# A minibinder on the surface of catechol 2,3-dioxygenase

On the surface of bacterial catechol 2,3-dioxygenase, a helix lies beside a loop that runs into a strand. The patch offers hydrophobic side chains, glutamates and exposed backbone, and a 66-residue helical minibinder is modelled across it.

Target sequence: MISRIDHIVLTVRDIDRAAGFYSAVLGMQVETFAGGRKALHFGTQKINLQTLGQETRNHACIGSGDLCLITDMTPQDLLEHLALRGVSITEGPVAKTGARGPITSIYFNDPDGNLIEVSSYD

Starting binder: MSKVLKFLYRQMEESDLTPEQKDEAAAQIMRNLGVEPDGDFTDEQKEFAIIQIKVYVKVVREREAQ

Folding the sequences together gives this model.
């Protein structure tokens, strides 16, 4: 049946600004393709970027994204990394439950108010 | 002073932070961990508070070195 998520789509105000944020802050690789569209690659997965209304079949709103990403960084290294790049966290480090067991999570917002949780197992 | 604030100020006692920076760090750490002023830290929250203090001190030093 379903094995895994291949990709998701985030709705943003400005594709270049969002791509710059995810590349600089989270180390994602930016792919540019037809029509100036961009995707963010990390590991074996990707996030596609779109502007509000570009897809008429969903009901996305600016800031409605809410996703959890896994890192191999320690919470201390992640906190330092975010702080040096001027990213203020909204919560954490805090113990949470991930898909495969306990995680330590740190939360912040992207430029459009999407909620980003970055978590480590162990 | 509450237990939470006493713990945080004790951890920053030997740091180079100004009194204003210590106050800011304490407020930010309590907010980040979701701890009320009249509450108490769990052992896990104490560990995370110490980590956040180390990061805060390092960021201040980086800014002042620019």
């Amino acid at each position: 049946m379903i094995s895994r998520i291949d990709h998701i789509v985030l709705t943003v105000r400005d594709i270049d600004r969002a791509a710059g944020f995810y590349s600089a802050v989270l180390g994602m690789q930016v792919e540019t393709f037809a029509g100036g569209r961009k995707a963010l690659h990390f590991g074996t997965q990707k996030i596609n970027l779109q502007t509000l209304g570009q897809e008429t079949r969903n009901h996305a709103c600016i800031g409605s994204g809410d996703l959890c990403l896994i890192t191999d960084m320690t919470p201390q290294d992640l906190l330092e990394h975010l702080a040096l790049r001027g990213v203020s966290i909204t919560e954490g480090p805090v113990a949470k439950t991930g898909a495969r067991g306990p995680i330590t999570s740190i939360y912040f917002n992207d430029p459009d108010g999407n909620l980003i949780e970055v978590s480590s197992y162990d | 002073m509450s237990k939470v604030l006493k713990f945080l100020y004790r951890q920053m006692e030997e740091s180079d932070l100004t009194p204003e920076q210590k106050d800011e760090a304490a407020a930010q750490i309590m907010r980040n961990l979701g701890v009320e002023p009249d509450g108490d830290f769990t052992d896990e929250q104490k560990e995370f508070a110490i980590i956040q203090i180390k990061v805060y001190v390092k960021v201040v030093r980086e800014r002042e070195a620019q």

The binder's third helix follows the target helix from Q76 to L84 and also reaches the target's P93 and T104. Its second helix meets the target loop around I89 and G92.

All structures and effects here come from computation, with nothing measured at the bench. Each trial mutates the best design so far, called the parent, and is judged against it.

## The target loop and the neighbouring helix

Trial 1 makes G34→R in a binder loop, where glycine has no lasting contact with the target. Computed binding goes up, and the variant becomes the parent. R34 hydrogen-bonds to the backbone of target T90 and lies against E91, forming a salt bridge. The long, positive side chain probably helps by reaching partners that glycine cannot.

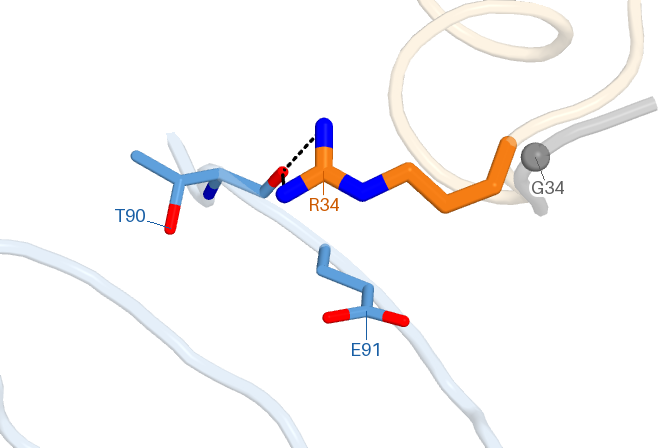
G34→R beside target T90 and E91, with the old residue in gray, the new one in orange and target residues in blue. The close-ups each come from a single predicted structure, whose polar contacts are dashed; the discussion ignores those that don't recur across predictions.

Trial 2 tries I51→L in the third helix, where isoleucine rests on target Q76. The mutation is predicted to be deleterious, so I51 stays. Leucine still meets Q76, but binder E62 loses touch with target L84, suggesting that the different branching shifts how the helix sits.

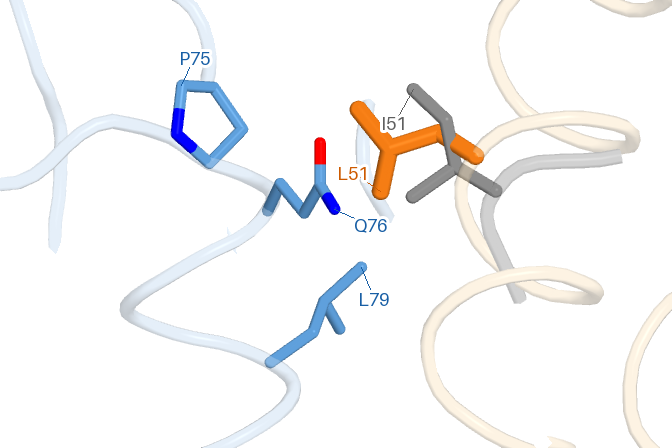
I51→L with target P75, Q76 and L79.

In trial 3, N32→M replaces a second-helix asparagine that leans on target I89 and shares a backbone-to-backbone hydrogen bond with G92. Computed binding drops sharply, and the parent is kept. The variant cannot be placed reliably on the target. Methionine has the same backbone groups, but its longer side chain may keep them from approaching G92.

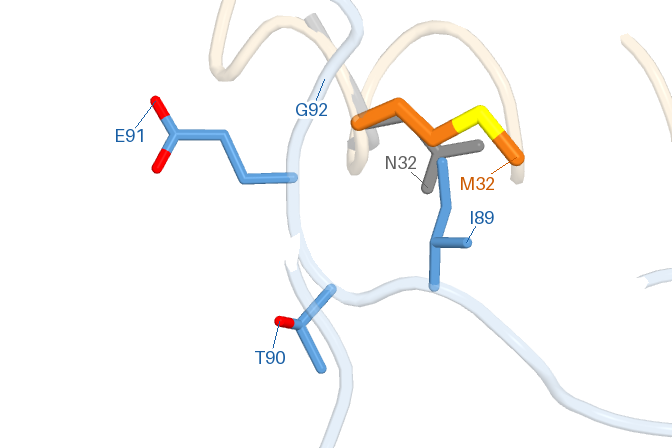
N32→M, laid onto the parent's pose, with target I89, T90, E91 and G92.

Trial 4 changes the same neighbour of target I89 and G92 with N32→L. This is expected to be a much weaker binder and is set aside. Again no dependable binding position emerges. Leucine is close to asparagine in size, so the two trials together suggest that the amide's polarity or flat shape matters more than length alone.

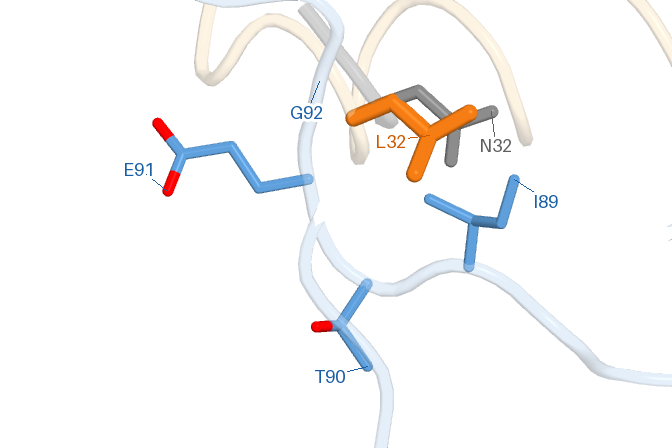
N32→L near target I89, T90, E91 and G92.

## The rim of the interface

Trial 5 pairs V4→A with E44→K. In the first helix, V4 makes no regular target contact, while E44 in the third only grazes target A95. The pair is superior by the score, and both mutations are carried forward. Neither new residue holds on to the target, and binder V59 loses its contact with target A83. The contacts do not explain the gain, and neither mutation can be credited alone.

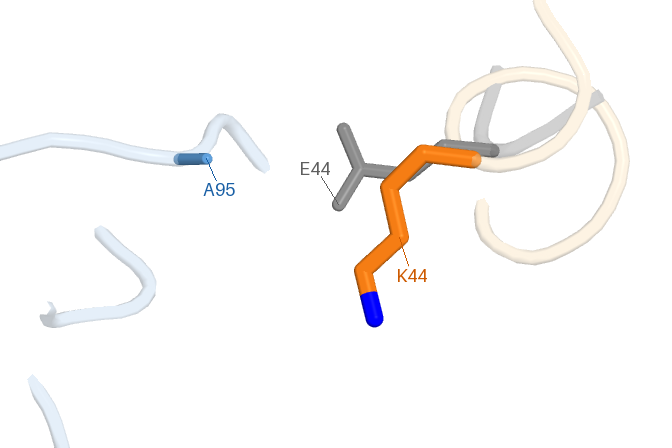
E44→K with target A95.

## Across from the target's glutamates

Trial 6 combines R34→E and V55→L. The arginine engages target T90 and E91, and the valine, in the third helix, sits against target L79 and E80. Together the mutations are expected to hurt badly, and neither is kept. The modelled complex becomes uncertain. Repulsion from E91 and crowding by leucine are both plausible, but this trial cannot separate them.

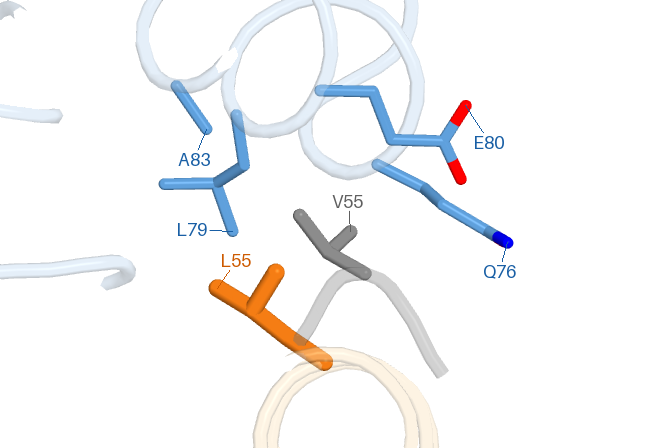
V55→L among target Q76, L79, E80 and A83.

Trial 7, R34→G, removes the side chain that reaches target T90 and E91. Computed binding goes down, so arginine remains. Glycine makes no stable contact, which supports the idea that those interactions still count in this parent.

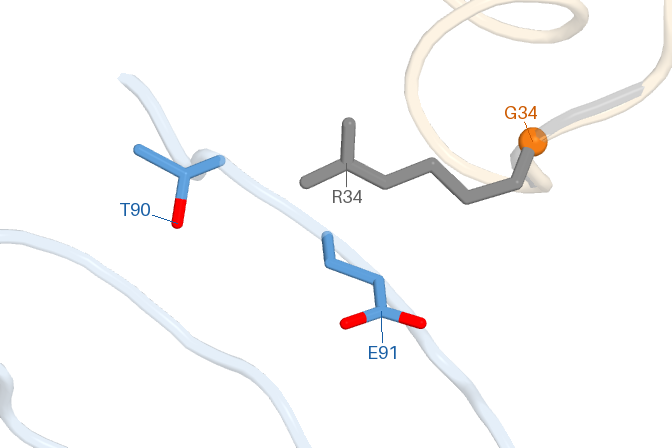
R34→G beside target T90 and E91.

Trial 8 trims the same partner of target T90 and E91 to a methyl group with R34→A. The variant is far inferior by the score and is dropped. Alanine also fails to engage the target, the likely cause of the loss, though the contacts do not show why it fares worse than glycine.

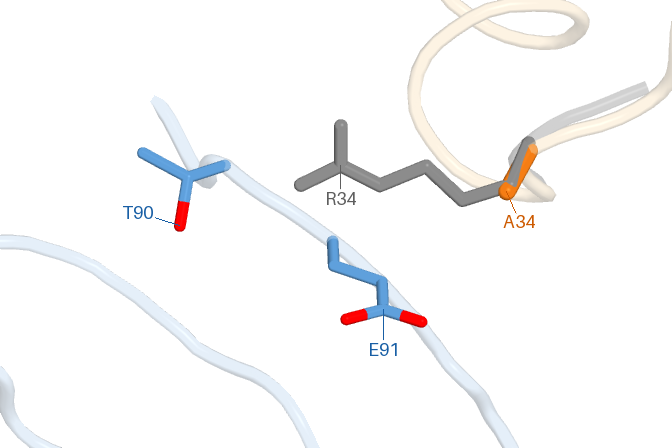
R34→A beside target T90 and E91.

## The end of the target helix

Trial 9 makes E62→I late in the third helix, where glutamate lies against target L84. The mutation is predicted to be beneficial and joins the parent. I62 keeps the L84 contact, and binder R63 gains a hydrogen bond to the backbone of target A83. A hydrophobic side chain is probably a better neighbour for leucine than a charged one that prefers water.

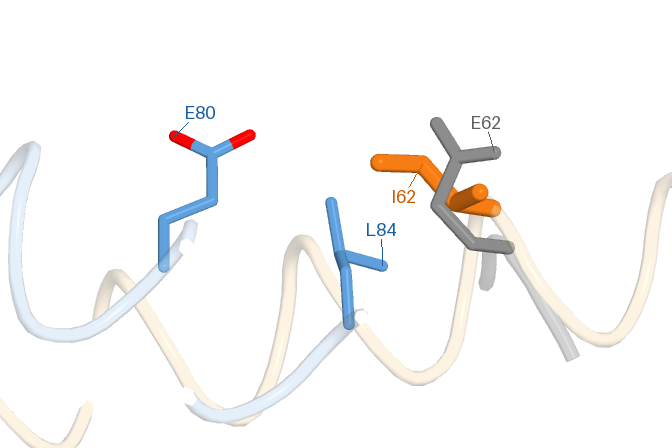
E62→I with target E80 and L84.

## The binder's loop and third helix

Trial 10 brings together R34→P and Q52→L. In this parent, R34 bonds to the target's T90 backbone and rests on E91 without the salt bridge, while Q52 in the third helix contacts target P93. The result is expected to be a weaker binder, and the parent stands. P34 only brushes E91, whereas L52 touches both L79 and P93. Losing arginine's hydrogen bond may outweigh the added packing, but leucine's own effect is unknown.

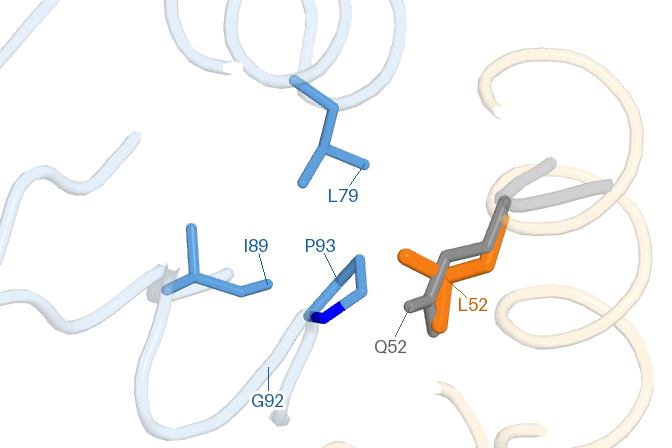
Q52→L with target L79, I89, G92 and P93.

In trial 11, V57→A shortens a third-helix residue with no consistent target contact. Computed binding is essentially unchanged, and V57 is retained. Alanine does not engage the target either, which probably explains the indifference.

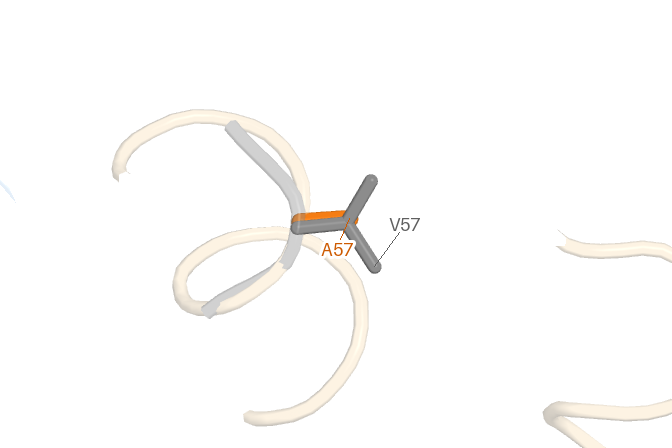
V57→A, with no target residue close enough to draw.

Trial 12 makes R34→E alone, reversing the charge of the residue that meets target T90 and E91. It is expected to hurt and is not adopted. Glutamate still lies against E91, but it loses the T90 hydrogen bond and puts two negative charges close together. Repulsion may contribute, yet uncharged replacements also fall short, so the missing hydrogen bond is a likelier common thread.

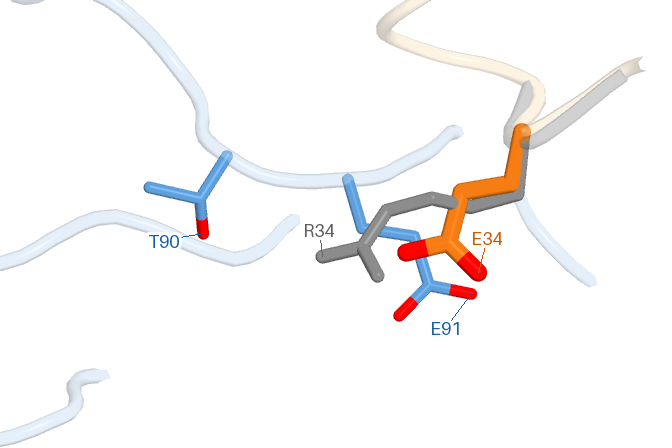
R34→E beside target T90 and E91.

Trial 13 applies R63→K to the arginine that hydrogen-bonds to the backbone of target A83. The swap is predicted to be neutral, leaving R63 in place. Lysine only skims A83, but binder V59 regains its contact there, so the loss and gain may offset each other.

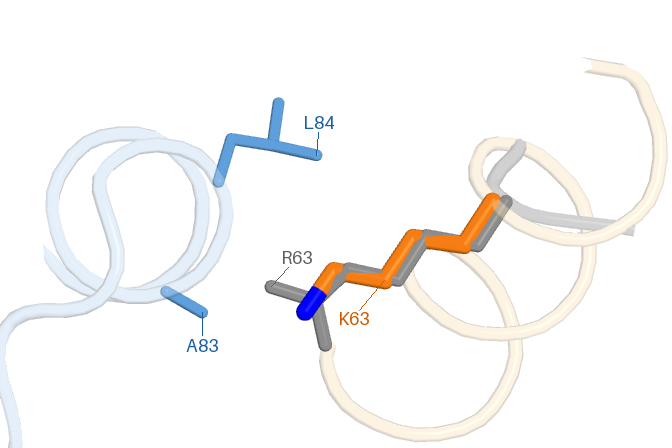
R63→K with target A83 and L84.

Trial 14 makes K54→R, at a lysine in only glancing contact with target Q76. The two designs are about level by the score, and K54 stays. Arginine rests against Q76 and hydrogen-bonds to it. That bond may merely repay the cost of displacing water and immobilising a flexible side chain.

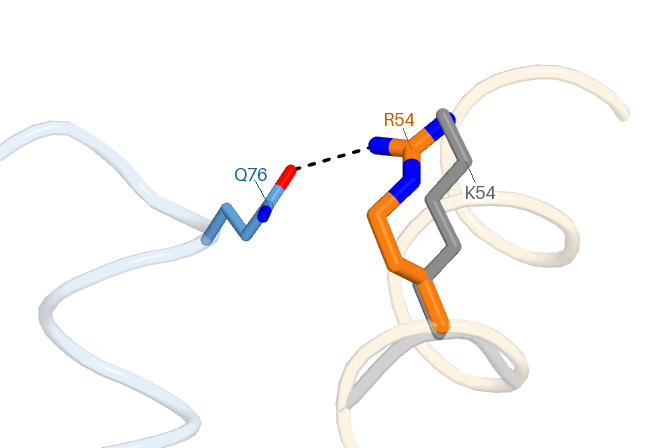
K54→R with target Q76.

## The hydrophobic surface around target L79 and P93

In trial 15, Q52→S shortens the glutamine that lies on target P93. Computed binding rises, and S52 enters the parent. Serine makes only light contact with target L79 and P93, so added packing does not explain the gain. A smaller residue may let the surrounding surfaces settle together more easily.

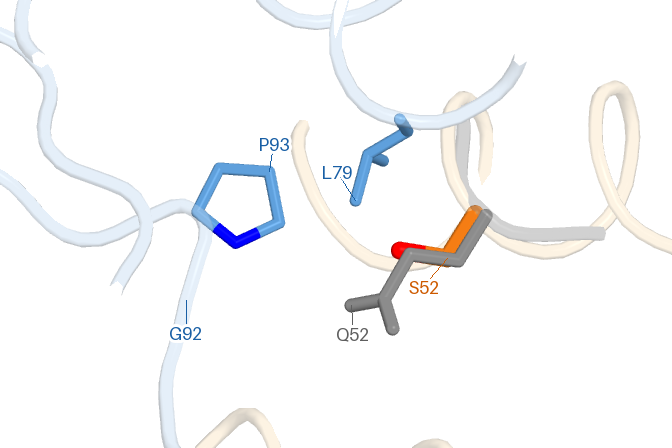
Q52→S with target L79, G92 and P93.

Trial 16, V55→G, removes a side chain now nestled among target Q76, L79 and E80. It is predicted to be strongly deleterious, and valine is kept. Glycine retains just a faint contact with E80. It probably leaves a gap in the interface, and its flexibility may also destabilise the binder's helix.

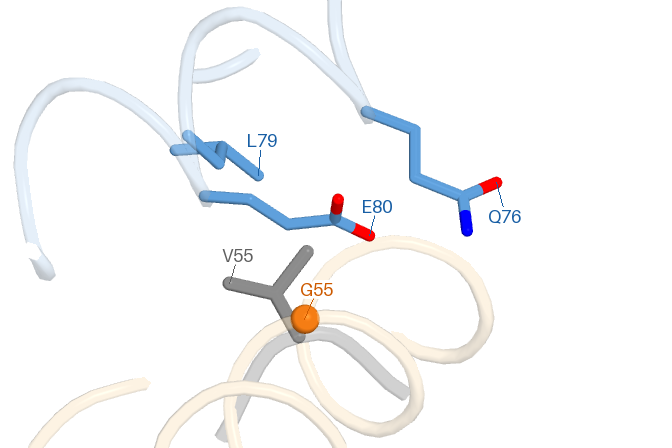
V55→G with target Q76, L79 and E80.

Trial 17 combines F48→M and S52→D. The phenylalanine spreads over target P93, V94 and T104, and the serine lightly touches target L79 and P93. Computed binding falls steeply, so neither mutation is retained. No trustworthy arrangement of the complex is found. Loss of the broad ring, a charge beside hydrophobic residues, or both could be responsible.

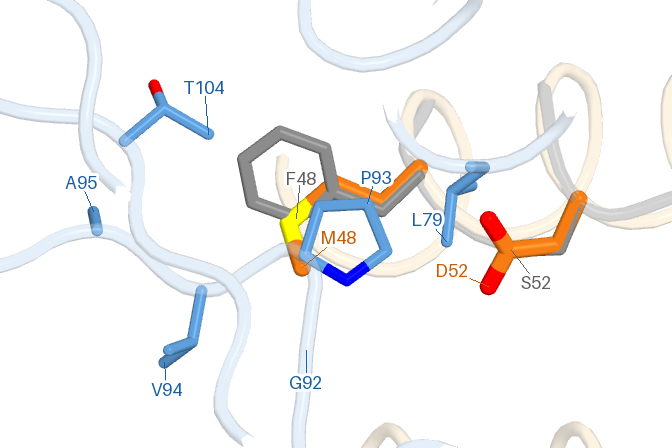
F48→M and S52→D, laid onto the parent's pose, with target L79, G92, P93, V94, A95 and T104.

## The whole interface

The best design is the one from trial 15, carrying V4→A, G34→R, E44→K, Q52→S and E62→I. It is expected to be a much stronger binder than the start, and its interface is predicted with confidence.

Best design: MSKALKFLYRQMEESDLTPEQKDEAAAQIMRNLRVEPDGDFTDKQKEFAIISIKVYVKVVRIREAQ

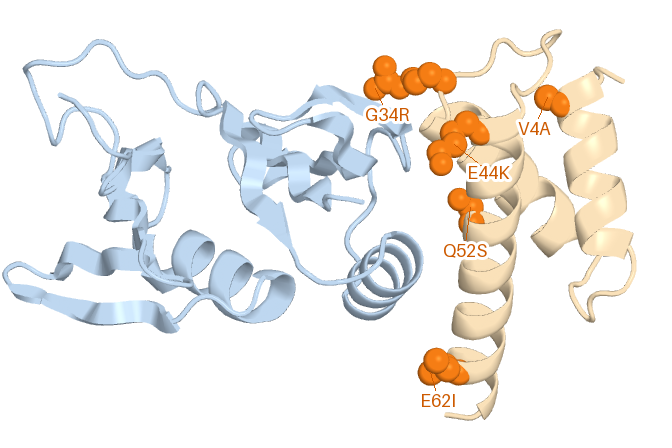
The whole complex, with the target in pale blue, the binder in pale orange and side chains that differ from the start as orange spheres.

At the target loop, the predictions favor a binder that engages exposed backbone. That means asparagine at binder position 32, next to target I89 and G92, and arginine at 34, reaching T90 and E91. They disfavor hydrophobic replacements at 32 and small or acidic residues at 34.

Along the target helix, they favor branched hydrophobic side chains: binder I51 on target Q76, V55 on L79 and its neighbours, and I62 on L84. Shape appears to matter, so leucine at 51 and glycine at 55 are best avoided. Near target P93, a small serine is preferred to glutamine at 52. Keeping an aromatic ring at 48 and avoiding an acid at 52 is prudent, though those mutations are only tested together.

The binder's K58 salt bridge to target E80, L33 contact with P93 and V59 contacts with A83 and L84 complete the modelled interface, but these positions are never varied. The conservative swaps at binder positions 54, 57 and 63 make little predicted difference, so the priorities are backbone hydrogen bonds at the target loop and a close hydrophobic fit along its helix.